# Nanobody design against ribonuclease P protein

The target is the ribonuclease P protein component from Flavobacteriaceae.

Target sequence: MKLTYNKTEKLKSKKEIEALFLKGKSVSAWPLRLVYLKNEKTNKVGVSVSKRNFKLAVDRIRIKRLLREAYRLNKTFLKDNNIEGFSFMILYNNKEMPDFNLINSKVKTLFTKFNDQNSKVKE

Starting nanobody (VHH), numbered sequentially along the chain: QLQLVESGGGLVQAGGSMRLSCAASGFISDFIVGWHRQAPGKQRELVAKIHGGTQYQDDSVKGRFTISRDNTKNTVYLQMNSLKVEDTAVYYCAAFRVEGDDYDDYWGQGTQVTVSS

A model of the two together, with the target as the first chain:
């Protein structure tokens, strides 16, 4: 199975991003937060890093690459648990530069928490 | 640096009303501004948000709480009606702005709301 992050699954629409942060719910796995909202389309995932915590664009780009890689490696979780039609944003909230192992571990935790919260509601 | 200061908290009897204020040190028109609350031993949860003329309230407070803003005072309000004991929490004002794939966030220090039976 290819673990890609296609343009069709990227969350890029300004209106969709505004709706996500206005109406979305969240789960946390420090230093990450997952904001999510039902969109009635396909899954779309974005990543975001704090400008307040990281003034240099190169540092933010590095963290965003780690977040995107962790998403790519864990995206099968969404399919395996029949998660469809959500907009997601993965936020990095800490001021310390992370390594990939931390990011990857916390993305797994975020998806597990998301699934637990949303499976119980559906049931 | 945007600074947020909450005020208006205190003690109120169940069934009563209270209005919280969040005064910002600068223009908040670009921000999604909202209220979150944290009860003892619980995780912080969203209460309400406002952006432009559009607002959202969590289902647990819908019909009882109303968020509004006064752009001339850079202030956001939370009107809380029909208060219940379970509304007891520290209430935090927060402002978020997303620019592309970066974000800014600012939080106040919180104001205590205690609802007695």
């Amino acid at each position: 199975m290819k673990l890609t992050y296609n343009k069709t699954e990227k969350l890029k629409s300004k209106k969709e991003i505004e709706a996500l942060f206005l109406k979305g719910k969240s789960v946390s796995a420090w230093p990450l937060r997952l904001v999510y909202l039902k969109n009635e389309k396909t899954n779309k995932v974005g990543v975001s890093v704090s400008k307040r915590n990281f003034k240099l664009a190169v540092d933010r780009i590095r963290i965003k690459r780690l977040l995107r890689e962790a998403y790519r490696l864990n995206k099968t979780f969404l399919k395996d648990n029949n998660i469809e039609g959500f907009s997601f944003m993965i936020l990095y909230n800490n001021k310390e530069m992370p390594d990939f192992n931390l990011i990857n571990s916390k993305v797994k935790t975020l998806f597990t928490k998301f699934n637990d919260q949303n499976s119980k509601v559906k049931e | 640096q945007l600074q947020l200061v909450e005020s208006g908290g205190g003690l109120v009897q169940a069934g009563g009303s209270m209005r919280l204020s969040c005064a910002a040190s600068g223009f908040i028109s670009d921000f999604i501004v909202g209220w979150h609350r944290q009860a003892p031993g619980k995780q912080r949860e969203l209460v309400a948000k406002i952006h432009g003329g559009t607002q959202y309230q969590d289902d647990s407070v819908k019909g009882r709480f109303t968020i509004s803003r006064d752009n001339t005072k850079n202030t956001v309000y939370l009107q809380m009606n029909s208060l219940k004991v379970e509304d007891t929490a520290v209430y935090y004002c927060a402002a978020f702005r997303v620019e592309g794939d970066d974000y800014d966030d600012y939080w106040g220090q919180g104001t205590q709301v205690t609802v007695s039976s």

All structures and effects on binding described here are a model's predictions, not measurements.

## CDR3 beside target K51 and R52

By the model's reckoning, the D104Q mutant binds about as well as the starting design, which serves as the parent sequence. Binder D104, in CDR3, rests against target K51, whereas glutamine only grazes target K51 and R52. A backbone hydrogen bond between binder D101 and target V49 also disappears. The negative charge at 104 seems dispensable, and the parent is unchanged.

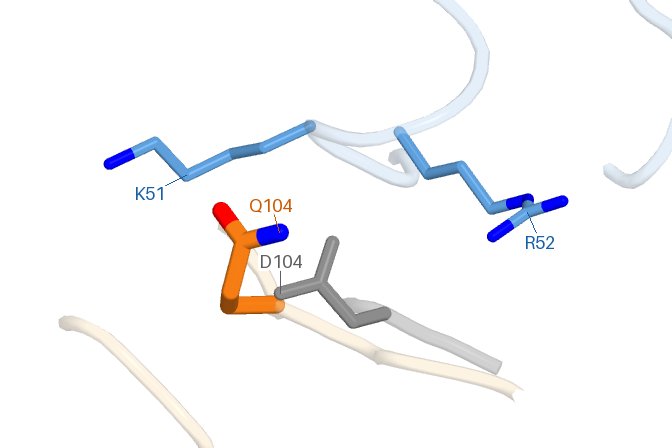
D104Q beside target K51 and R52, with the old side chain in gray, the new one in orange and target residues in blue. These views use one predicted model apiece and draw its polar contacts as dashes; the text follows the consensus of the predictions, so the two can differ.

Versus the parent sequence, Y106L is probably about an equally good binder. This CDR3 tyrosine only brushes target R52, and leucine finds no lasting contact, so there appears to be little to lose. Y106 stays.

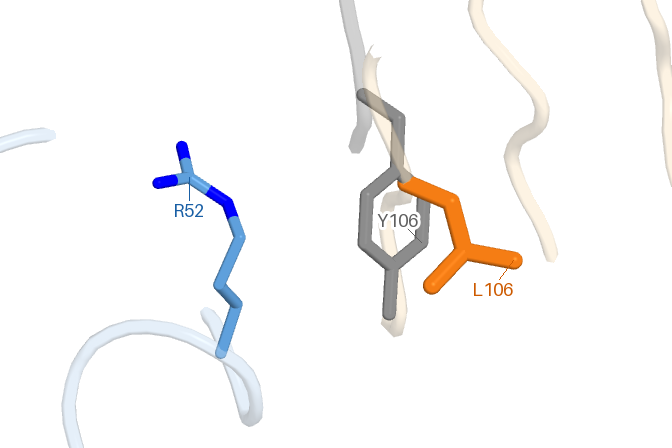
Y106L near target R52.

## The F21/L22 helix and the S48 strand

In the computational screen, K49F is predicted to weaken binding. Binder K49, in CDR2, hydrogen-bonds to the backbone of target F21 and lies against L22. The model cannot place the mutant reliably, so its contacts are unknown. Phenylalanine has no side-chain donor for that hydrogen bond, which may explain the loss. K49 is retained.

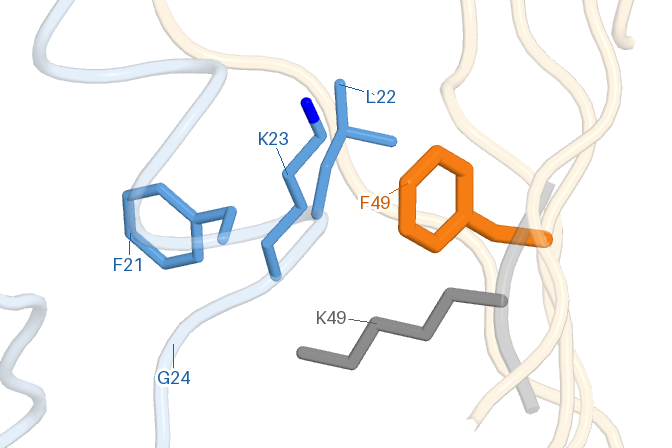
K49F with target F21, L22, K23 and G24.

The model rates V98P/Y103A a far weaker binder than the parent sequence. In the parent's CDR3, V98 sits against target I17 and F21. Binder Y103 lies across target S48, V49, S50 and L91, pairs its backbone with those of V49 and K51, and hydrogen-bonds to N93 and the Y92 backbone. The mutant has no dependable bound structure. Alanine removes the ring and proline restricts the loop backbone, so either could be responsible. Neither is kept.

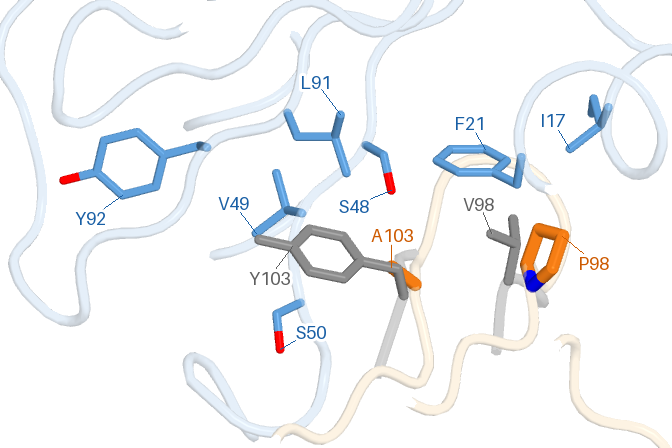
V98P/Y103A with target I17, F21, S48, V49, S50, L91 and Y92.

Compared with the parent sequence, D101G is predicted to be the stronger binder. Binder D101, in CDR3, forms salt bridges with target K64 and R68, while its backbone bonds to target S48 and V49. Glycine keeps the S48 bond and adds a backbone bond to K64, but gives up the rest. The salt bridge from binder E99 to target K51 also goes. These contacts do not explain the gain, though glycine's flexibility may let the loop settle with less strain. D101G joins the parent sequence.

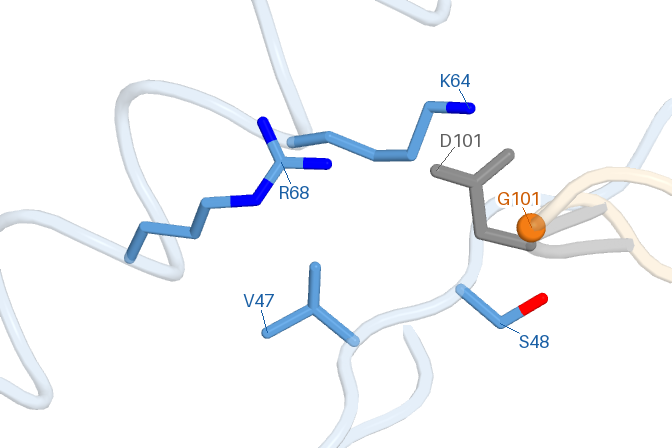
D101G with target V47, S48, K64 and R68.

T54A is predicted to leave binding essentially unchanged. The CDR2 threonine leans on target L22, which the shorter alanine scarcely reaches. That contact seems to contribute little, and the parent keeps T54.

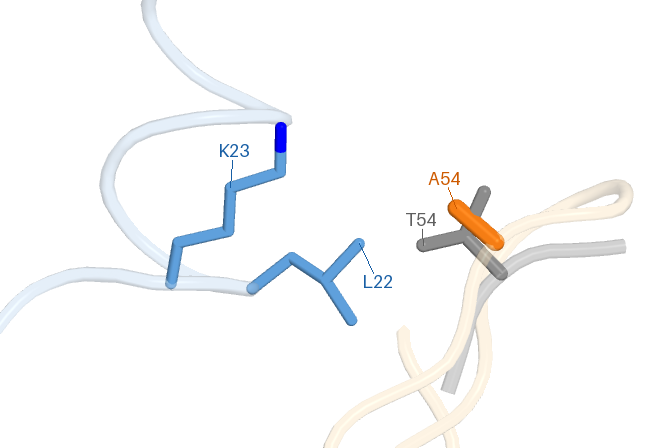
T54A beside target L22 and K23.

## CDR3 across the strands and neighbouring loops

By the model's estimate, D105G binds more weakly than the parent sequence. Binder D105 holds target R52 through both a salt bridge and a backbone hydrogen bond, and glycine leaves only a glancing contact. Losing an acidic partner for this basic surface is the likely cost, so the substitution is dropped.

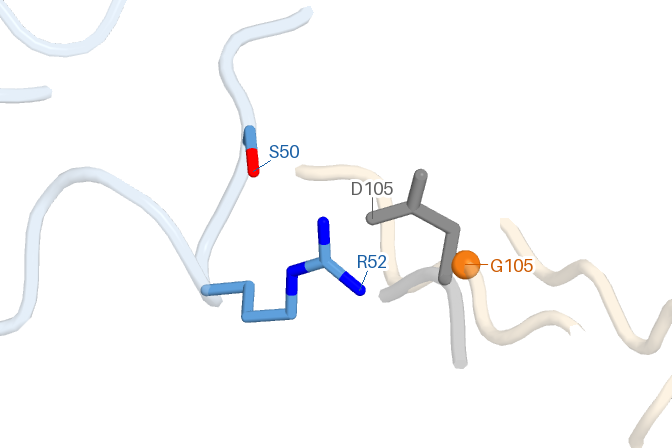
D105G with target S50 and R52.

Set against the parent sequence, Y103W is expected to bind about equally well. Tryptophan keeps the backbone pairing with target V49 and K51 and still covers S48, V49 and S50. It loses the contact with target L91 and the hydrogen bonds to Y92 and N93, resting against N93 instead. Elsewhere, binder D30 gains a salt bridge to target K14. The site appears to accept another large aromatic ring, but with no clear gain the parent stands.

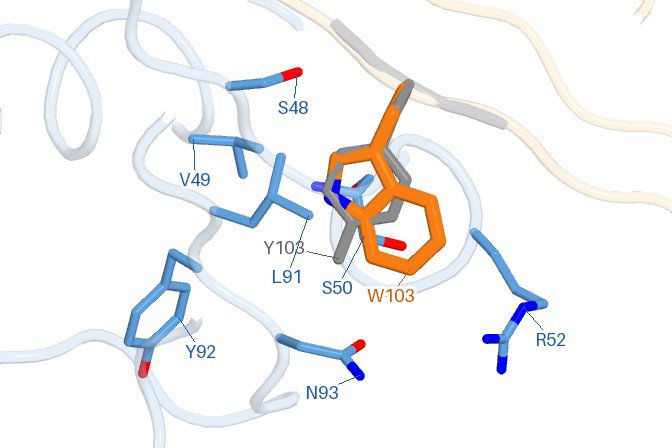
Y103W with target S48, V49, S50, R52, L91, Y92 and N93.

In the screen, V98I/Y103D is predicted to weaken binding severely. No trustworthy placement emerges, so new contacts cannot be read. Isoleucine is a modest enlargement of the valine facing target I17 and F21, whereas aspartate puts a small charged group where a ring covered the target strands. Y103D is the likelier cause, although the pair does not separate them. Both are discarded.

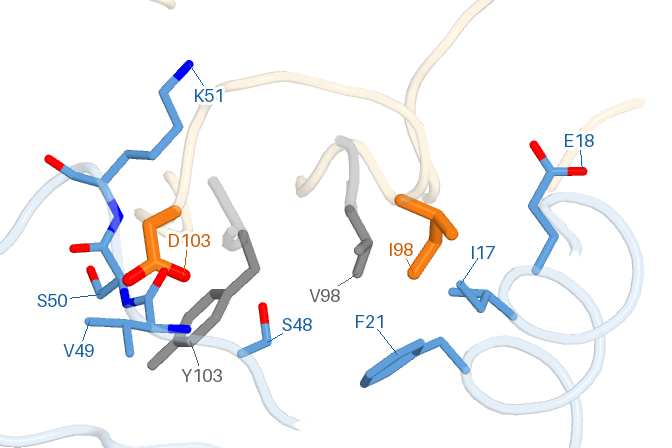
V98I/Y103D laid onto the parent's pose, with target I17, E18, F21, S48, V49, S50 and K51.

The model judges V98Y/D105E a stronger binder than the parent sequence. Tyrosine at 98 keeps valine's contacts with target I17 and F21 and extends to M89, plausibly covering more of this hydrophobic patch. Glutamate at 105 forms a salt bridge with target R33 in place of R52, and binder Y106 now settles against target R52. Binder H51 loses its hydrogen bond and packing with target E18. Neither substitution can be credited alone, and both enter the parent sequence.

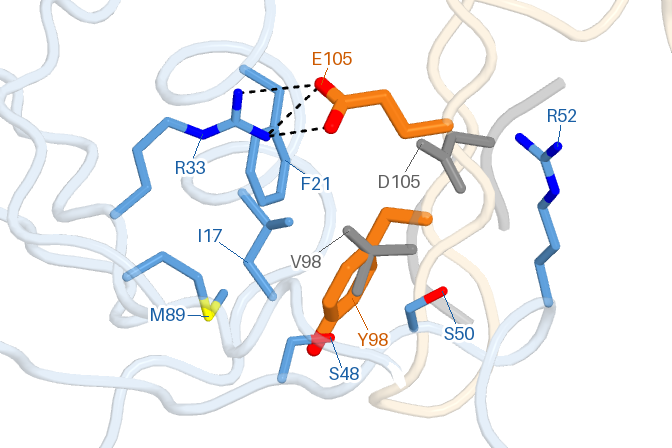
V98Y/D105E with target I17, F21, R33, S48, S50, R52 and M89.

Versus this parent sequence, Y56D/Y98W/D102E is predicted to be the weaker binder. In CDR2, Y56 touches target L22 and K23, while aspartate reaches only K23. Tryptophan at 98 retains target I17, F21 and M89 and adds a hydrogen bond to S48. Glutamate at 102 preserves the salt bridges to target R60 and K64 and gains a backbone bond to S48, but leaves K51. The backbone of binder G101 trades its bond to target K64 for one to V49. Reduced packing on target L22 or K51 may outweigh the new bonds, but the cause is not isolated. None is carried forward.

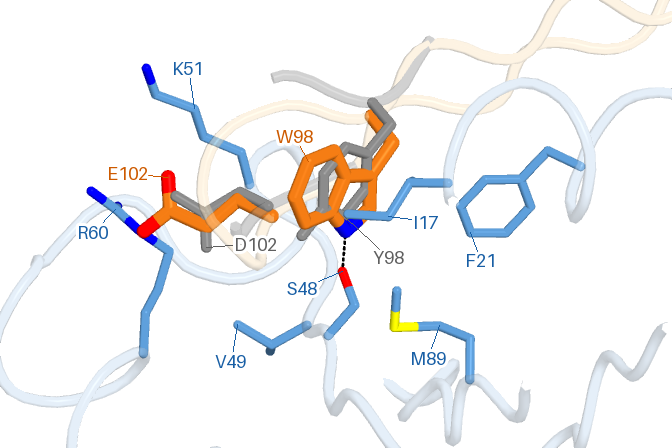
Y98W and D102E with target I17, F21, S48, V49, K51, R60 and M89.

The screen predicts that Y103T/E105T greatly weakens binding. Threonine at 103 keeps the backbone pairing with target V49 and K51 but none of tyrosine's side-chain contacts. At 105, the salt bridge to target R33 gives way to a faint touch on R52. Binder G101 loses its bonds to target S48 and K64, and binder Y106 comes off target R52. Binder H51 regains target E18 and binder G100 bonds to target K64, apparently without making up for the missing ring and charge. The parent is kept.

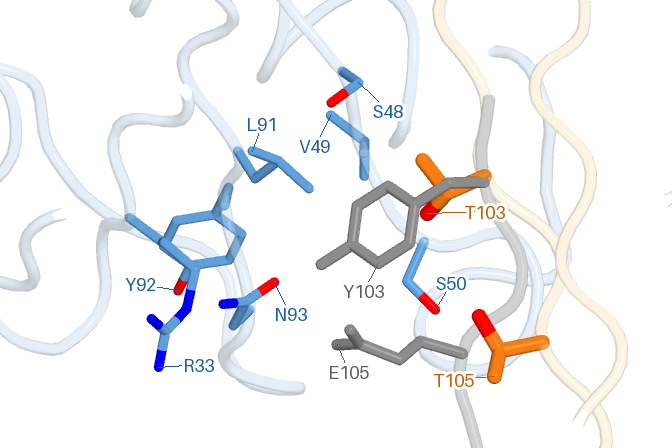
Y103T/E105T with target R33, S48, V49, S50, L91, Y92 and N93.

## CDR2 along the helix, CDR3 on the strands

By the model's reckoning, H51T/Y103V is a much weaker binder than the parent sequence. Threonine at 51 makes fuller contact with target L22 than histidine does. Valine at 103 retains only the backbone pairing with target V49 and K51, and binder G101 again loses its bonds to target S48 and K64. The resemblance to the previous mutant suggests that backbone pairing is not enough, and that a ring at 103 helps seat the neighbouring loop. Neither substitution is adopted.

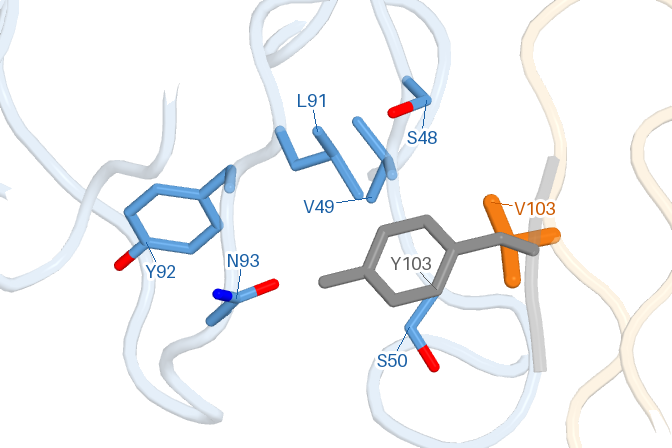
Y103V with target S48, V49, S50, L91, Y92 and N93.

Relative to the parent sequence, H51L/G52R/Y103F is expected to be the stronger binder. Binder H51 only skims target L22, whereas leucine lies against target E18. Binder G52 has no stable contact, whereas arginine forms a salt bridge with that same E18. Phenylalanine at 103 lacks the hydroxyl and loses the hydrogen bonds to target Y92 and N93. However, it keeps the packing and backbone pairing, and adds contact with Y92 and a backbone bond to target S48. The new hold on E18 is a plausible source of the gain, and all three substitutions pass into the parent sequence.

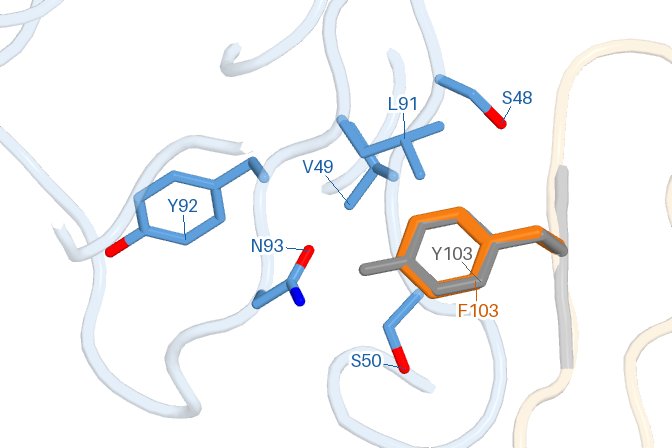
Y103F with target S48, V49, S50, L91, Y92 and N93.

In the screen, Q55T/R97L is predicted to make little difference to binding. Neither CDR2 position 55 nor CDR3 position 97 steadily touches the target, before or after. Binder D104 gains a hydrogen bond to the backbone of target R52, while binder Y98 loses a contact it has with target S48 in the parent. The pair is not retained.

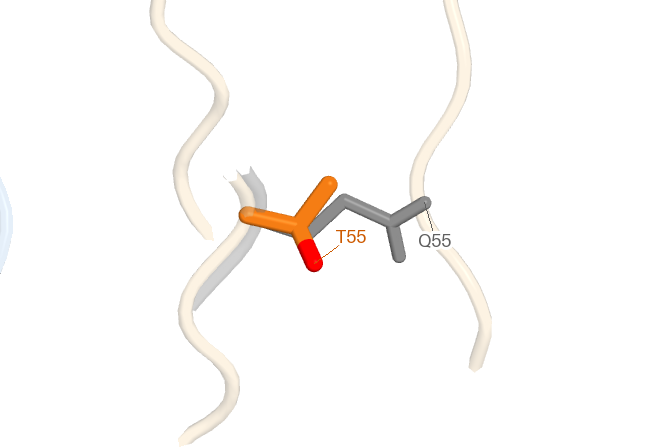
Q55T, with no target residue close enough to be drawn.

The model ranks R52E/Y56F/Y98R a far weaker binder than the parent sequence. Reversing the charge at binder position 52 removes the salt bridge to target E18 and may repel it. Phenylalanine at 56 keeps target K23 but loses L22. Arginine at 98 still meets target I17 and F21 but loses S48 and M89, and it brings a charge to a largely hydrophobic patch. Binder F96 also leaves target L91, and the backbone bonds from binder G101 to target K64 and binder F103 to target S48 vanish, although binder E99 gains contact with target K51. The damage cannot be assigned to one substitution, and all are dropped.

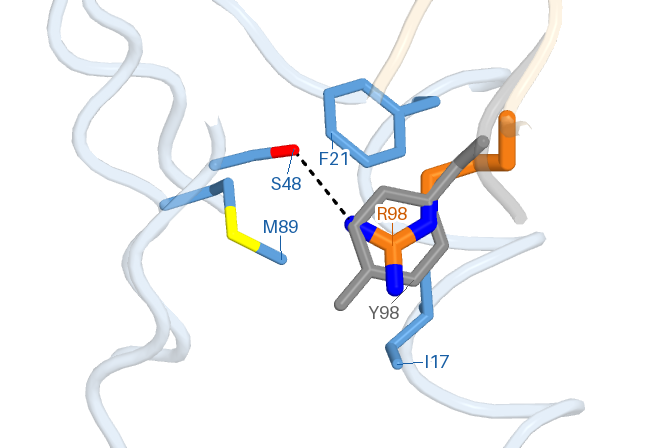
Y98R with target I17, F21, S48 and M89.

Versus the parent sequence, the reversion F103Y is predicted to be about as good a binder. Tyrosine restores the hydrogen bonds to target N93 and the Y92 backbone, but gives up the packing on Y92 and the backbone bond to S48. Binder G101 also loses its bond to target K64. The ring therefore seems to matter more than the hydroxyl, which points to the CDR2 pair as the source of the gain in H51L/G52R/Y103F. F103 stays.

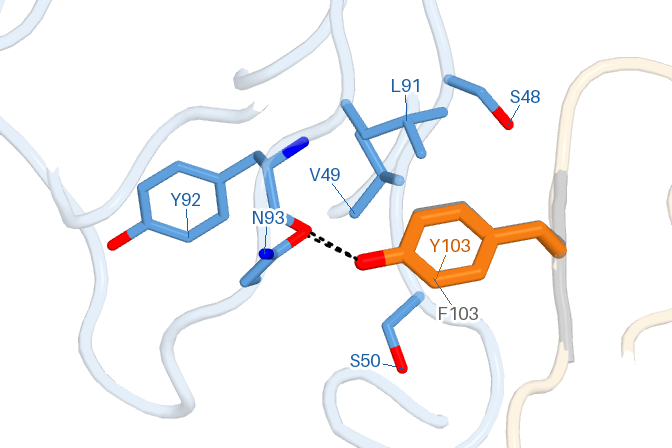
F103Y with target S48, V49, S50, L91, Y92 and N93.

F31Y/T54A is computed to leave binding about the same. Position 31, in CDR1, makes no persistent target contact with either ring. Alanine at 54 again loosens the contact with target L22 at no evident cost. The parent sequence is unchanged.

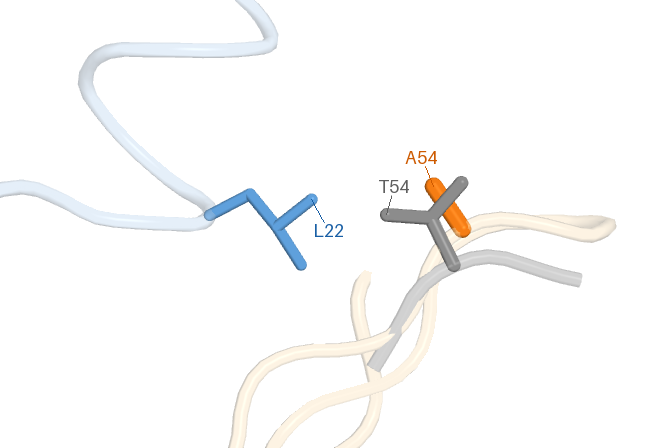
T54A beside target L22.

## The whole interface

The best design carries H51L/G52R/V98Y/D101G/Y103F/D105E. It is predicted to bind far better than the starting nanobody, and its interface is modelled with confidence.

Final sequence: QLQLVESGGGLVQAGGSMRLSCAASGFISDFIVGWHRQAPGKQRELVAKILRGTQYQDDSVKGRFTISRDNTKNTVYLQMNSLKVEDTAVYYCAAFRYEGGDFDEYWGQGTQVTVSS

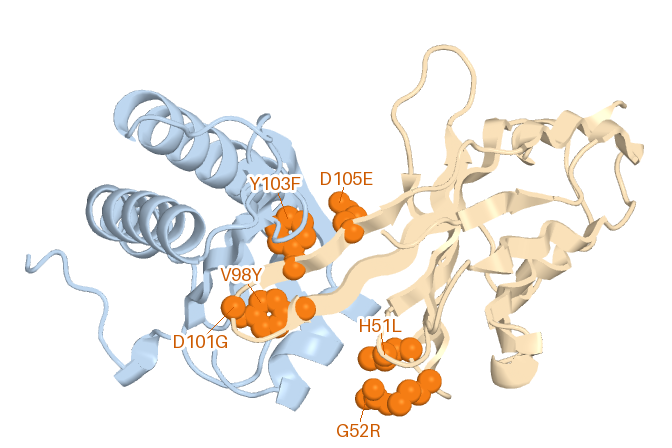
The final complex, with the target in pale blue, the binder in pale orange and side chains that differ from the start as orange spheres.

The predictions favor a CDR3 that pairs its backbone with target V49 and K51 and lays an aromatic ring from position 103 across S48, V49 and S50. Phenylalanine, tyrosine and tryptophan all serve, while every mutant with alanine, aspartate, threonine or valine there fares far worse, though each carries a second substitution. Around that ring, the favored loop has glycine at 101, tyrosine at 98 over target I17, F21 and M89, and F96 against target F21 and L91. It also has acidic side chains at 102, facing target R60 and K64, and at 105, facing target R33 or R52.

On the helix side, the predictions favor lysine at binder position 49 for the backbone of target F21, and leucine at 51 together with arginine at 52 for target E18. Binder I32 and Y56 cover the area around target L22. The substitutions tried at binder positions 31, 54, 55, 97, 104 and 106 make little predicted difference. The changes to avoid are removing the ring at 103, stripping the acid from 105 and placing phenylalanine at 49. Proline or arginine at 98 and acids at 52 or 56 are also suspect, although they appear only in combined mutants.